The target was a bacterial antibiotic biosynthesis monooxygenase.

Target sequence: MIVVAKLKAQEEKAANLEAELRDMVEKVASEDGTIAYTLHKSSNDPTLFMFYEKYRDAEALTHHSSTPYFKALFGAIKPLLAAPAEIEMYEELAALNK

Starting nanobody, numbered sequentially: QVQLVESGGGLVQAGGSLRLSCAASGSTFRVIDMGWYRQAPGKQRELVAAIDDDGITDYGDFVKGRFTISRGNAKNTVYLQMNSLSVEDTAVYYCAALVITKNGKLGYYWGQGTQVTVSS

All structures and binding effects are model predictions, and experiments might show otherwise.

## Design 1: D54H/K105I

In the starting nanobody, the first parent, CDR2 residue D54 formed a salt bridge with target K71, and CDR3 residue K105 rested against target M89. Predicted affinity fell sharply with D54H/K105I. No reliable binding pose emerged. Losing the charge pair may have contributed, but the substitutions were not separated.

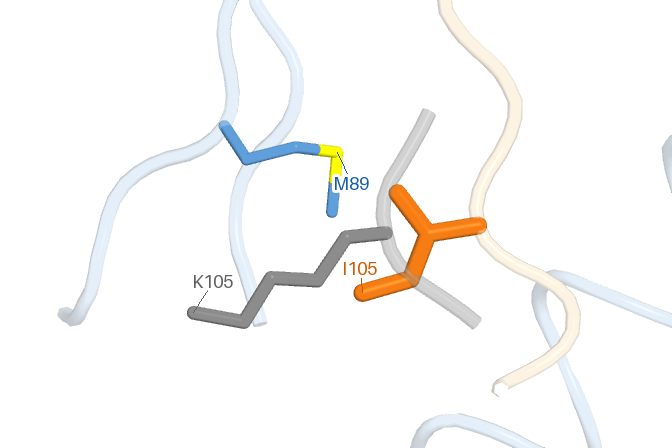
K105I near target M89, with the old side chain gray, the new one orange and target residues blue. These views use one predicted model apiece and draw its polar contacts as dashes; the discussion ignores those that don't recur across predictions.

## Design 2: L98V/K105V

L98V/K105V altered two CDR3 contacts, L98 with target F70 and F74, and K105 with target M89. The design greatly underperformed the parent in silico and could not be placed with confidence. The shorter valine at 98 may have failed to reach the aromatic rings.

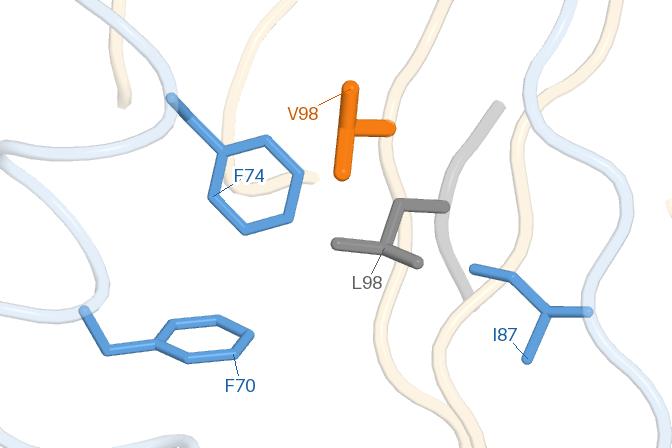
L98V beside target F70, F74 and I87.

## Design 3: V31I/K105Q

V31I/K105Q changed CDR1 residue V31, which had no stable target contact, and the lysine against target M89. Predicted affinity rose, and this design became the parent. I31 also lacked a stable contact, Q105 only grazed M89, and packing contacts with target F70, K78 and P79 were lost elsewhere. The contacts did not explain the gain.

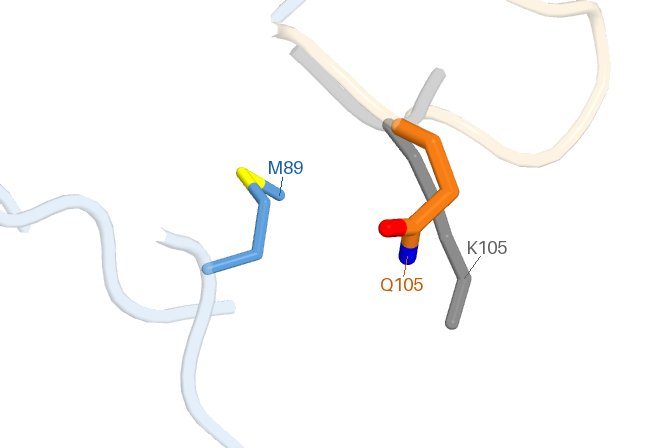
K105Q beside target M89.

## Design 4: R30S/D53S

R30S/D53S replaced a CDR1 arginine hydrogen-bonded to target S65 and S66 and a CDR2 aspartate paired with target K71. Predicted affinity was essentially unchanged, and the parent was kept. S30 disengaged, but S53 hydrogen-bonded to K71 and binder I32 met target F70, possibly offsetting the losses.

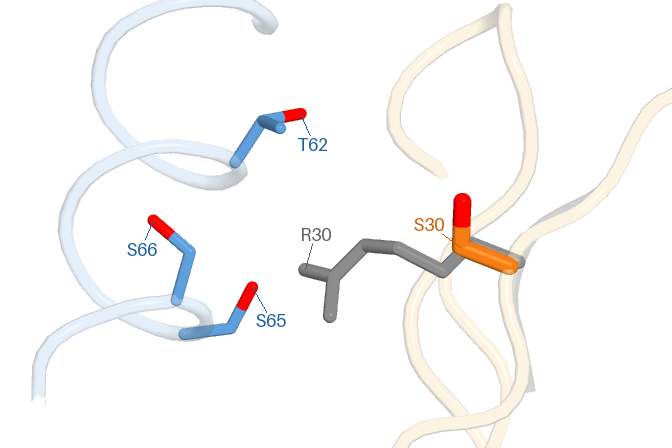
R30S near target T62, S65 and S66.

## Design 5: N103G/G104A

N103G/G104A modified two CDR3 residues that brushed target M1 and A58, with G104 also skimming target L61 and M89. The design underperformed in silico. G103 had no lasting contact, A104 packed against M1 and A58, and framework Y37 left target P84. Moving the flexible glycine may have disturbed the loop.

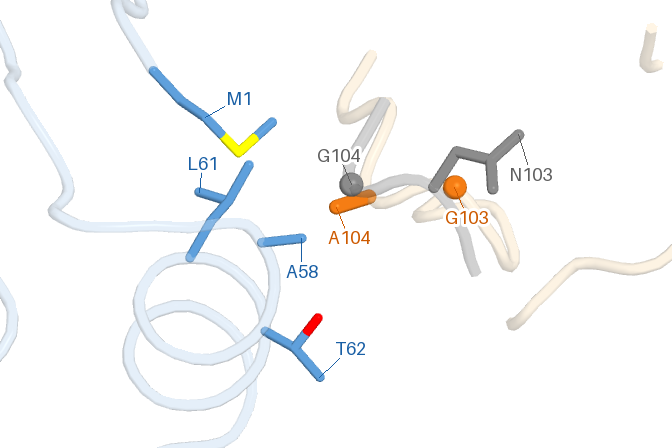
N103G and G104A near target M1, A58, L61 and T62.

## Design 6: L106Q/Y108N

In CDR3, L106 lay against target L61 and I87, and Y108 against target F74 and A85. L106Q/Y108N brought a steep fall in predicted affinity and left no dependable pose. Polar amides were probably poor replacements for the side chains covering this hydrophobic surface.

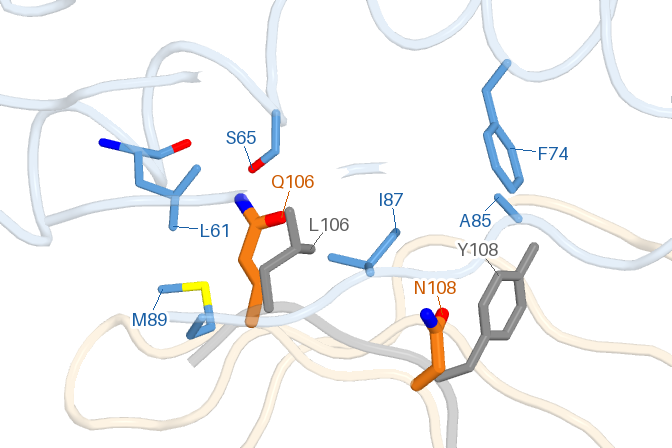
L106Q and Y108N, overlaid on the parent's pose, near target L61, F74, A85 and I87.

## Design 7: D33E/Y108E

D33E/Y108E lengthened CDR1 residue D33, which touched target F74 and paired with target K78, and replaced the tyrosine on target F74 and A85. In silico, the design fell far short of the parent, with no well-defined pose. Burying a carboxylate in place of an aromatic ring was a plausible cause, although D33E could have contributed.

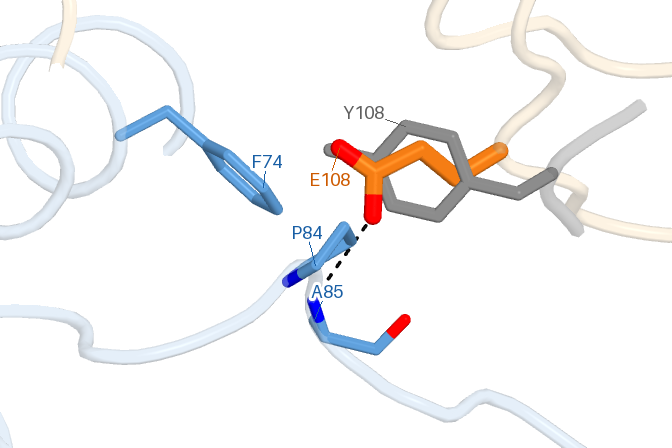
Y108E near target F74, P84 and A85.

## Design 8: R30S/L106H

R30S/L106H replaced the arginine bonded to target S65 and S66 and the leucine on target L61 and I87. Predicted affinity fell markedly. The pose shifted: H106 lay against target F70 and I87, S30 had no stable partner, and binder I100 left target L61 and T62. Because R30S had been tolerated in design 4, the more polar, rigid histidine was the likelier cause.

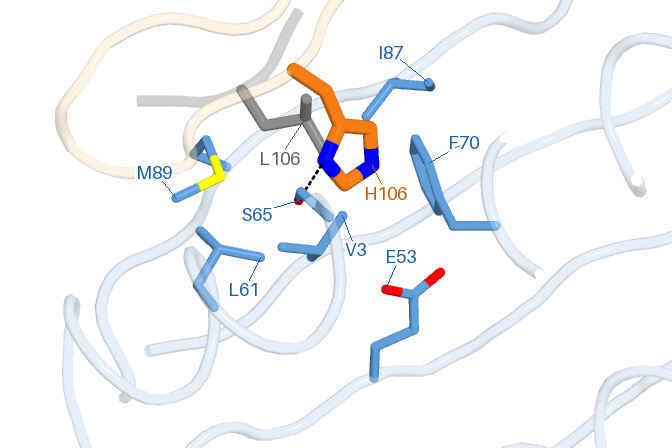
L106H among target L61, F70, I87 and M89.

## Design 9: D54M/L106N

D54M/L106N removed an acid paired with target K71 and the leucine contacting target L61 and I87. The design underperformed heavily in silico, and its placement was uncertain. Either the lost salt bridge or a small amide on a nonpolar patch could have been responsible.

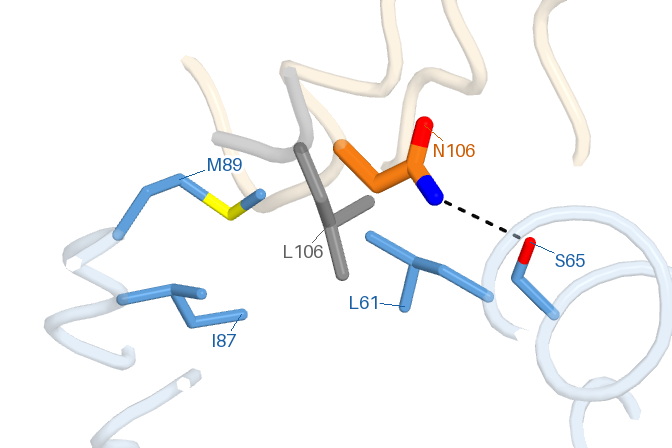
L106N near target L61, S65, I87 and M89.

## Design 10: A50L/D53E

A50L/D53E enlarged two CDR2 residues: A50, which grazed target K78, and D53, which paired with target K71. Predicted affinity fell. L50 packed against K78 and E53 kept the salt bridge, but framework R45 and D61 lost target P84 and K13, respectively. The added bulk may have eased the framework away.

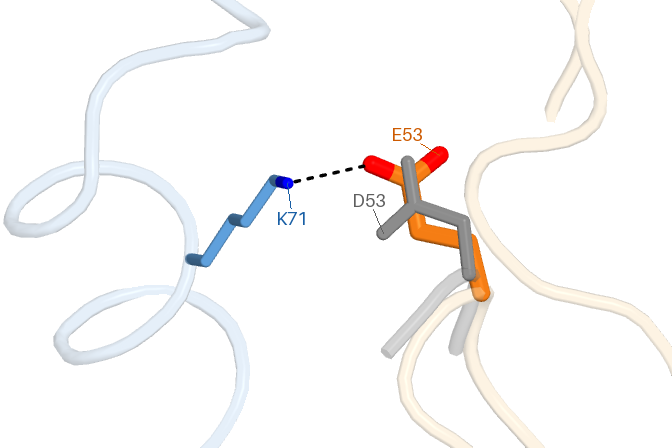
D53E beside target K71.

## Design 11: R30S/G104A

R30S/G104A changed the arginine bonded to target S65 and S66 and the glycine skimming target M1, A58, L61 and M89. The design matched the parent in silico and was not adopted. A104 settled against M1 and A58, and packing appeared elsewhere with target F70, G75 and K78, perhaps balancing the hydrogen bonds that S30 no longer made.

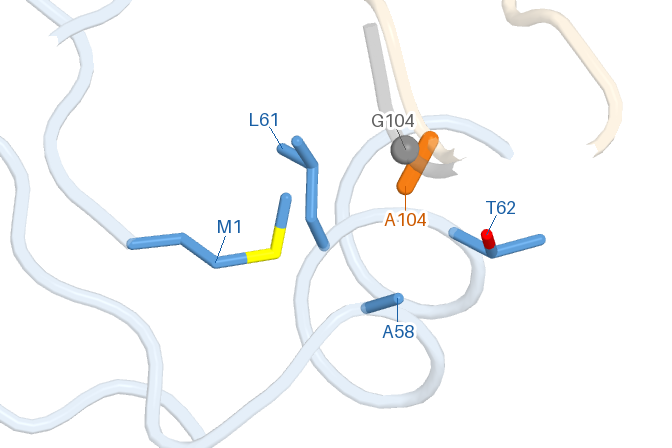
G104A near target M1, A58, L61 and T62.

## Design 12: R30T/K102D

R30T/K102D replaced the same arginine at target S65 and S66 and reversed the charge of CDR3 residue K102, which had no stable contact. The pair underperformed in silico. Neither new residue engaged the target. Despite gaining other contacts, the framework lost packing with target P84 and its salt bridge to target K13, suggesting an indirect effect.

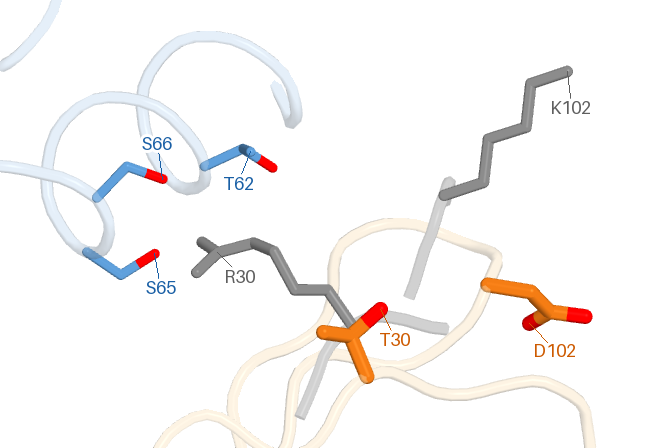
R30T and K102D, shown with target T62, S65 and S66.

## Design 13: D33E/G104A

D33E/G104A extended the acid contacting target F74 and K78 and the glycine near target M1 and A58. Predicted affinity held about level, so the parent remained. E33 kept the K78 salt bridge but left F74, while A104 packed against M1 and A58. The conserved charge and new contacts from binder I32 and L98 to target F70 may explain the tolerance.

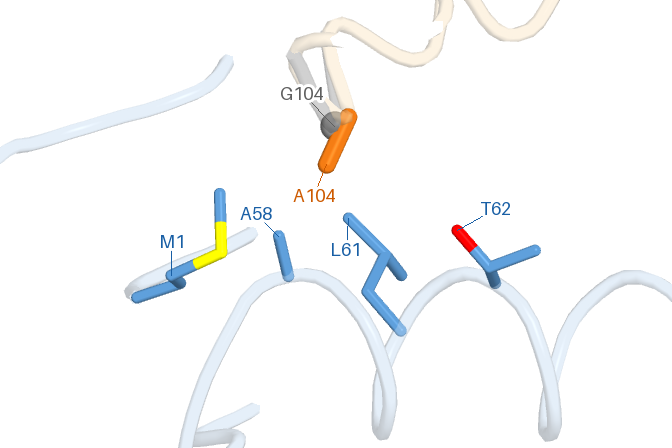
G104A with target M1, A58, L61 and T62.

## Design 14: D53L/D58E

D53L/D58E altered two CDR2 acids, paired with target K71 and K78, respectively. A large fall in predicted affinity followed, and no reliable pose was found. Unlike serine, leucine at 53 could not hydrogen-bond to K71, which may have mattered, as may the longer acid at 58.

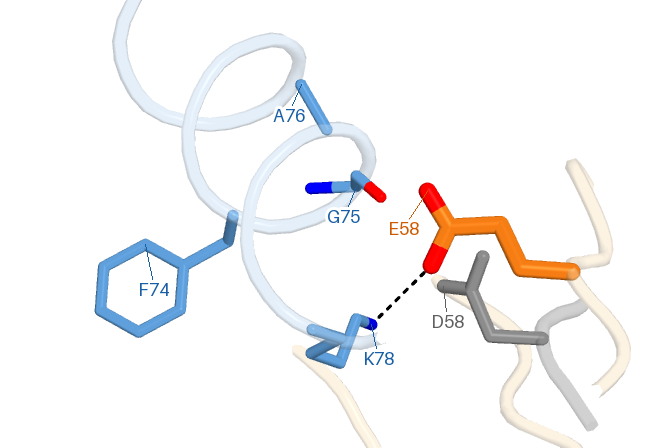
D58E near target F74, G75, A76 and K78.

## Design 15: T28G/D58T

T28G/D58T changed CDR1 residue T28, which lacked a stable contact, and the aspartate that packed and paired with target K78. The design outperformed the parent in silico and replaced it. G28 remained unengaged, T58 lay against target P79, and binder A50 met K78. The salt bridge from 58 appeared dispensable, perhaps because binder D33 still paired with K78, but neither substitution could be credited alone.

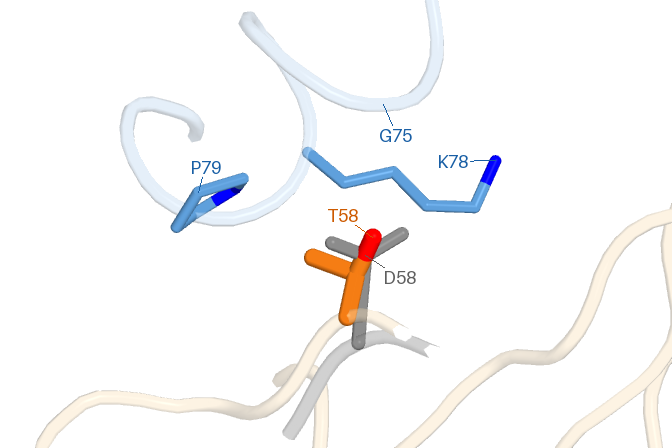
D58T near target G75, K78 and P79.

## Design 16: D33E/V99I

D33E/V99I enlarged the acid paired with target K78 and CDR3 residue V99, which had no lasting contact. Predicted affinity fell. E33 kept the salt bridge and touched target F74, I99 remained unengaged, and binder Y108 traded target A85 for F74. As D33E had been tolerated in design 13, V99I or the changed parent may have mattered; the contacts did not settle this.

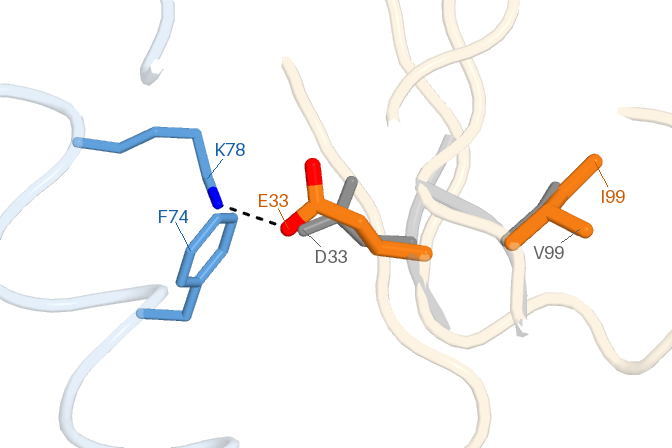
D33E and V99I, shown with target F74 and K78.

## Design 17: T58Y/G104A

T58Y/G104A replaced the threonine on target P79 and the glycine brushing target M1, A58, L61 and M89. Predicted affinity rose, and both substitutions were kept. Y58 rested on target G75, where the absence of a side chain probably left room for a ring, and A104 packed against M1 and A58. Binder D52 and L106 gained contacts with target K71 and F70, respectively. Earlier designs containing G104A had brought no gain, but neither substitution was tested alone.

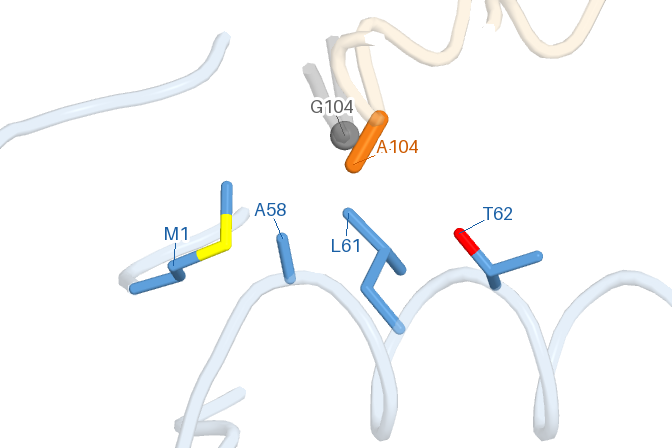
G104A beside target M1, A58, L61 and T62.

## Final design and target preferences

Design 17 was the best overall. It carried T28G/V31I/D58Y/G104A/K105Q and far outperformed the starting nanobody in silico.

Final sequence: QVQLVESGGGLVQAGGSLRLSCAASGSGFRIIDMGWYRQAPGKQRELVAAIDDDGITYYGDFVKGRFTISRGNAKNTVYLQMNSLSVEDTAVYYCAALVITKNAQLGYYWGQGTQVTVSS

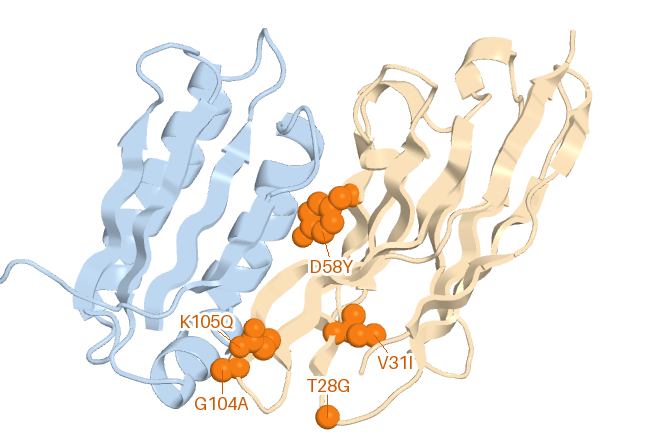
The final complex, with the target pale blue, the binder pale orange and side chains differing from the start as orange spheres.

The predictions favored hydrophobic CDR3 side chains on the target's nonpolar surface: L98 on target F74, L106 on target F70 and I87, and Y108 on target A85. A small alanine at 104 fitted against target M1 and A58, while framework Y37, R45 and W110 covered target P84.

They also favored short acids facing the target's lysines: D33 at target K78, D53 and D54 at target K71, and D61 at target K13. Binder position 58 needed no charge and accommodated an aromatic ring, and serine was tolerated at 30 and 53.

All substitutions came in pairs, so individual effects remained inferences. Within that limit, the predictions argued against polar replacements for binder L106 or Y108, shortening L98, removing the acid at 54, and adding bulk at 50 and 53.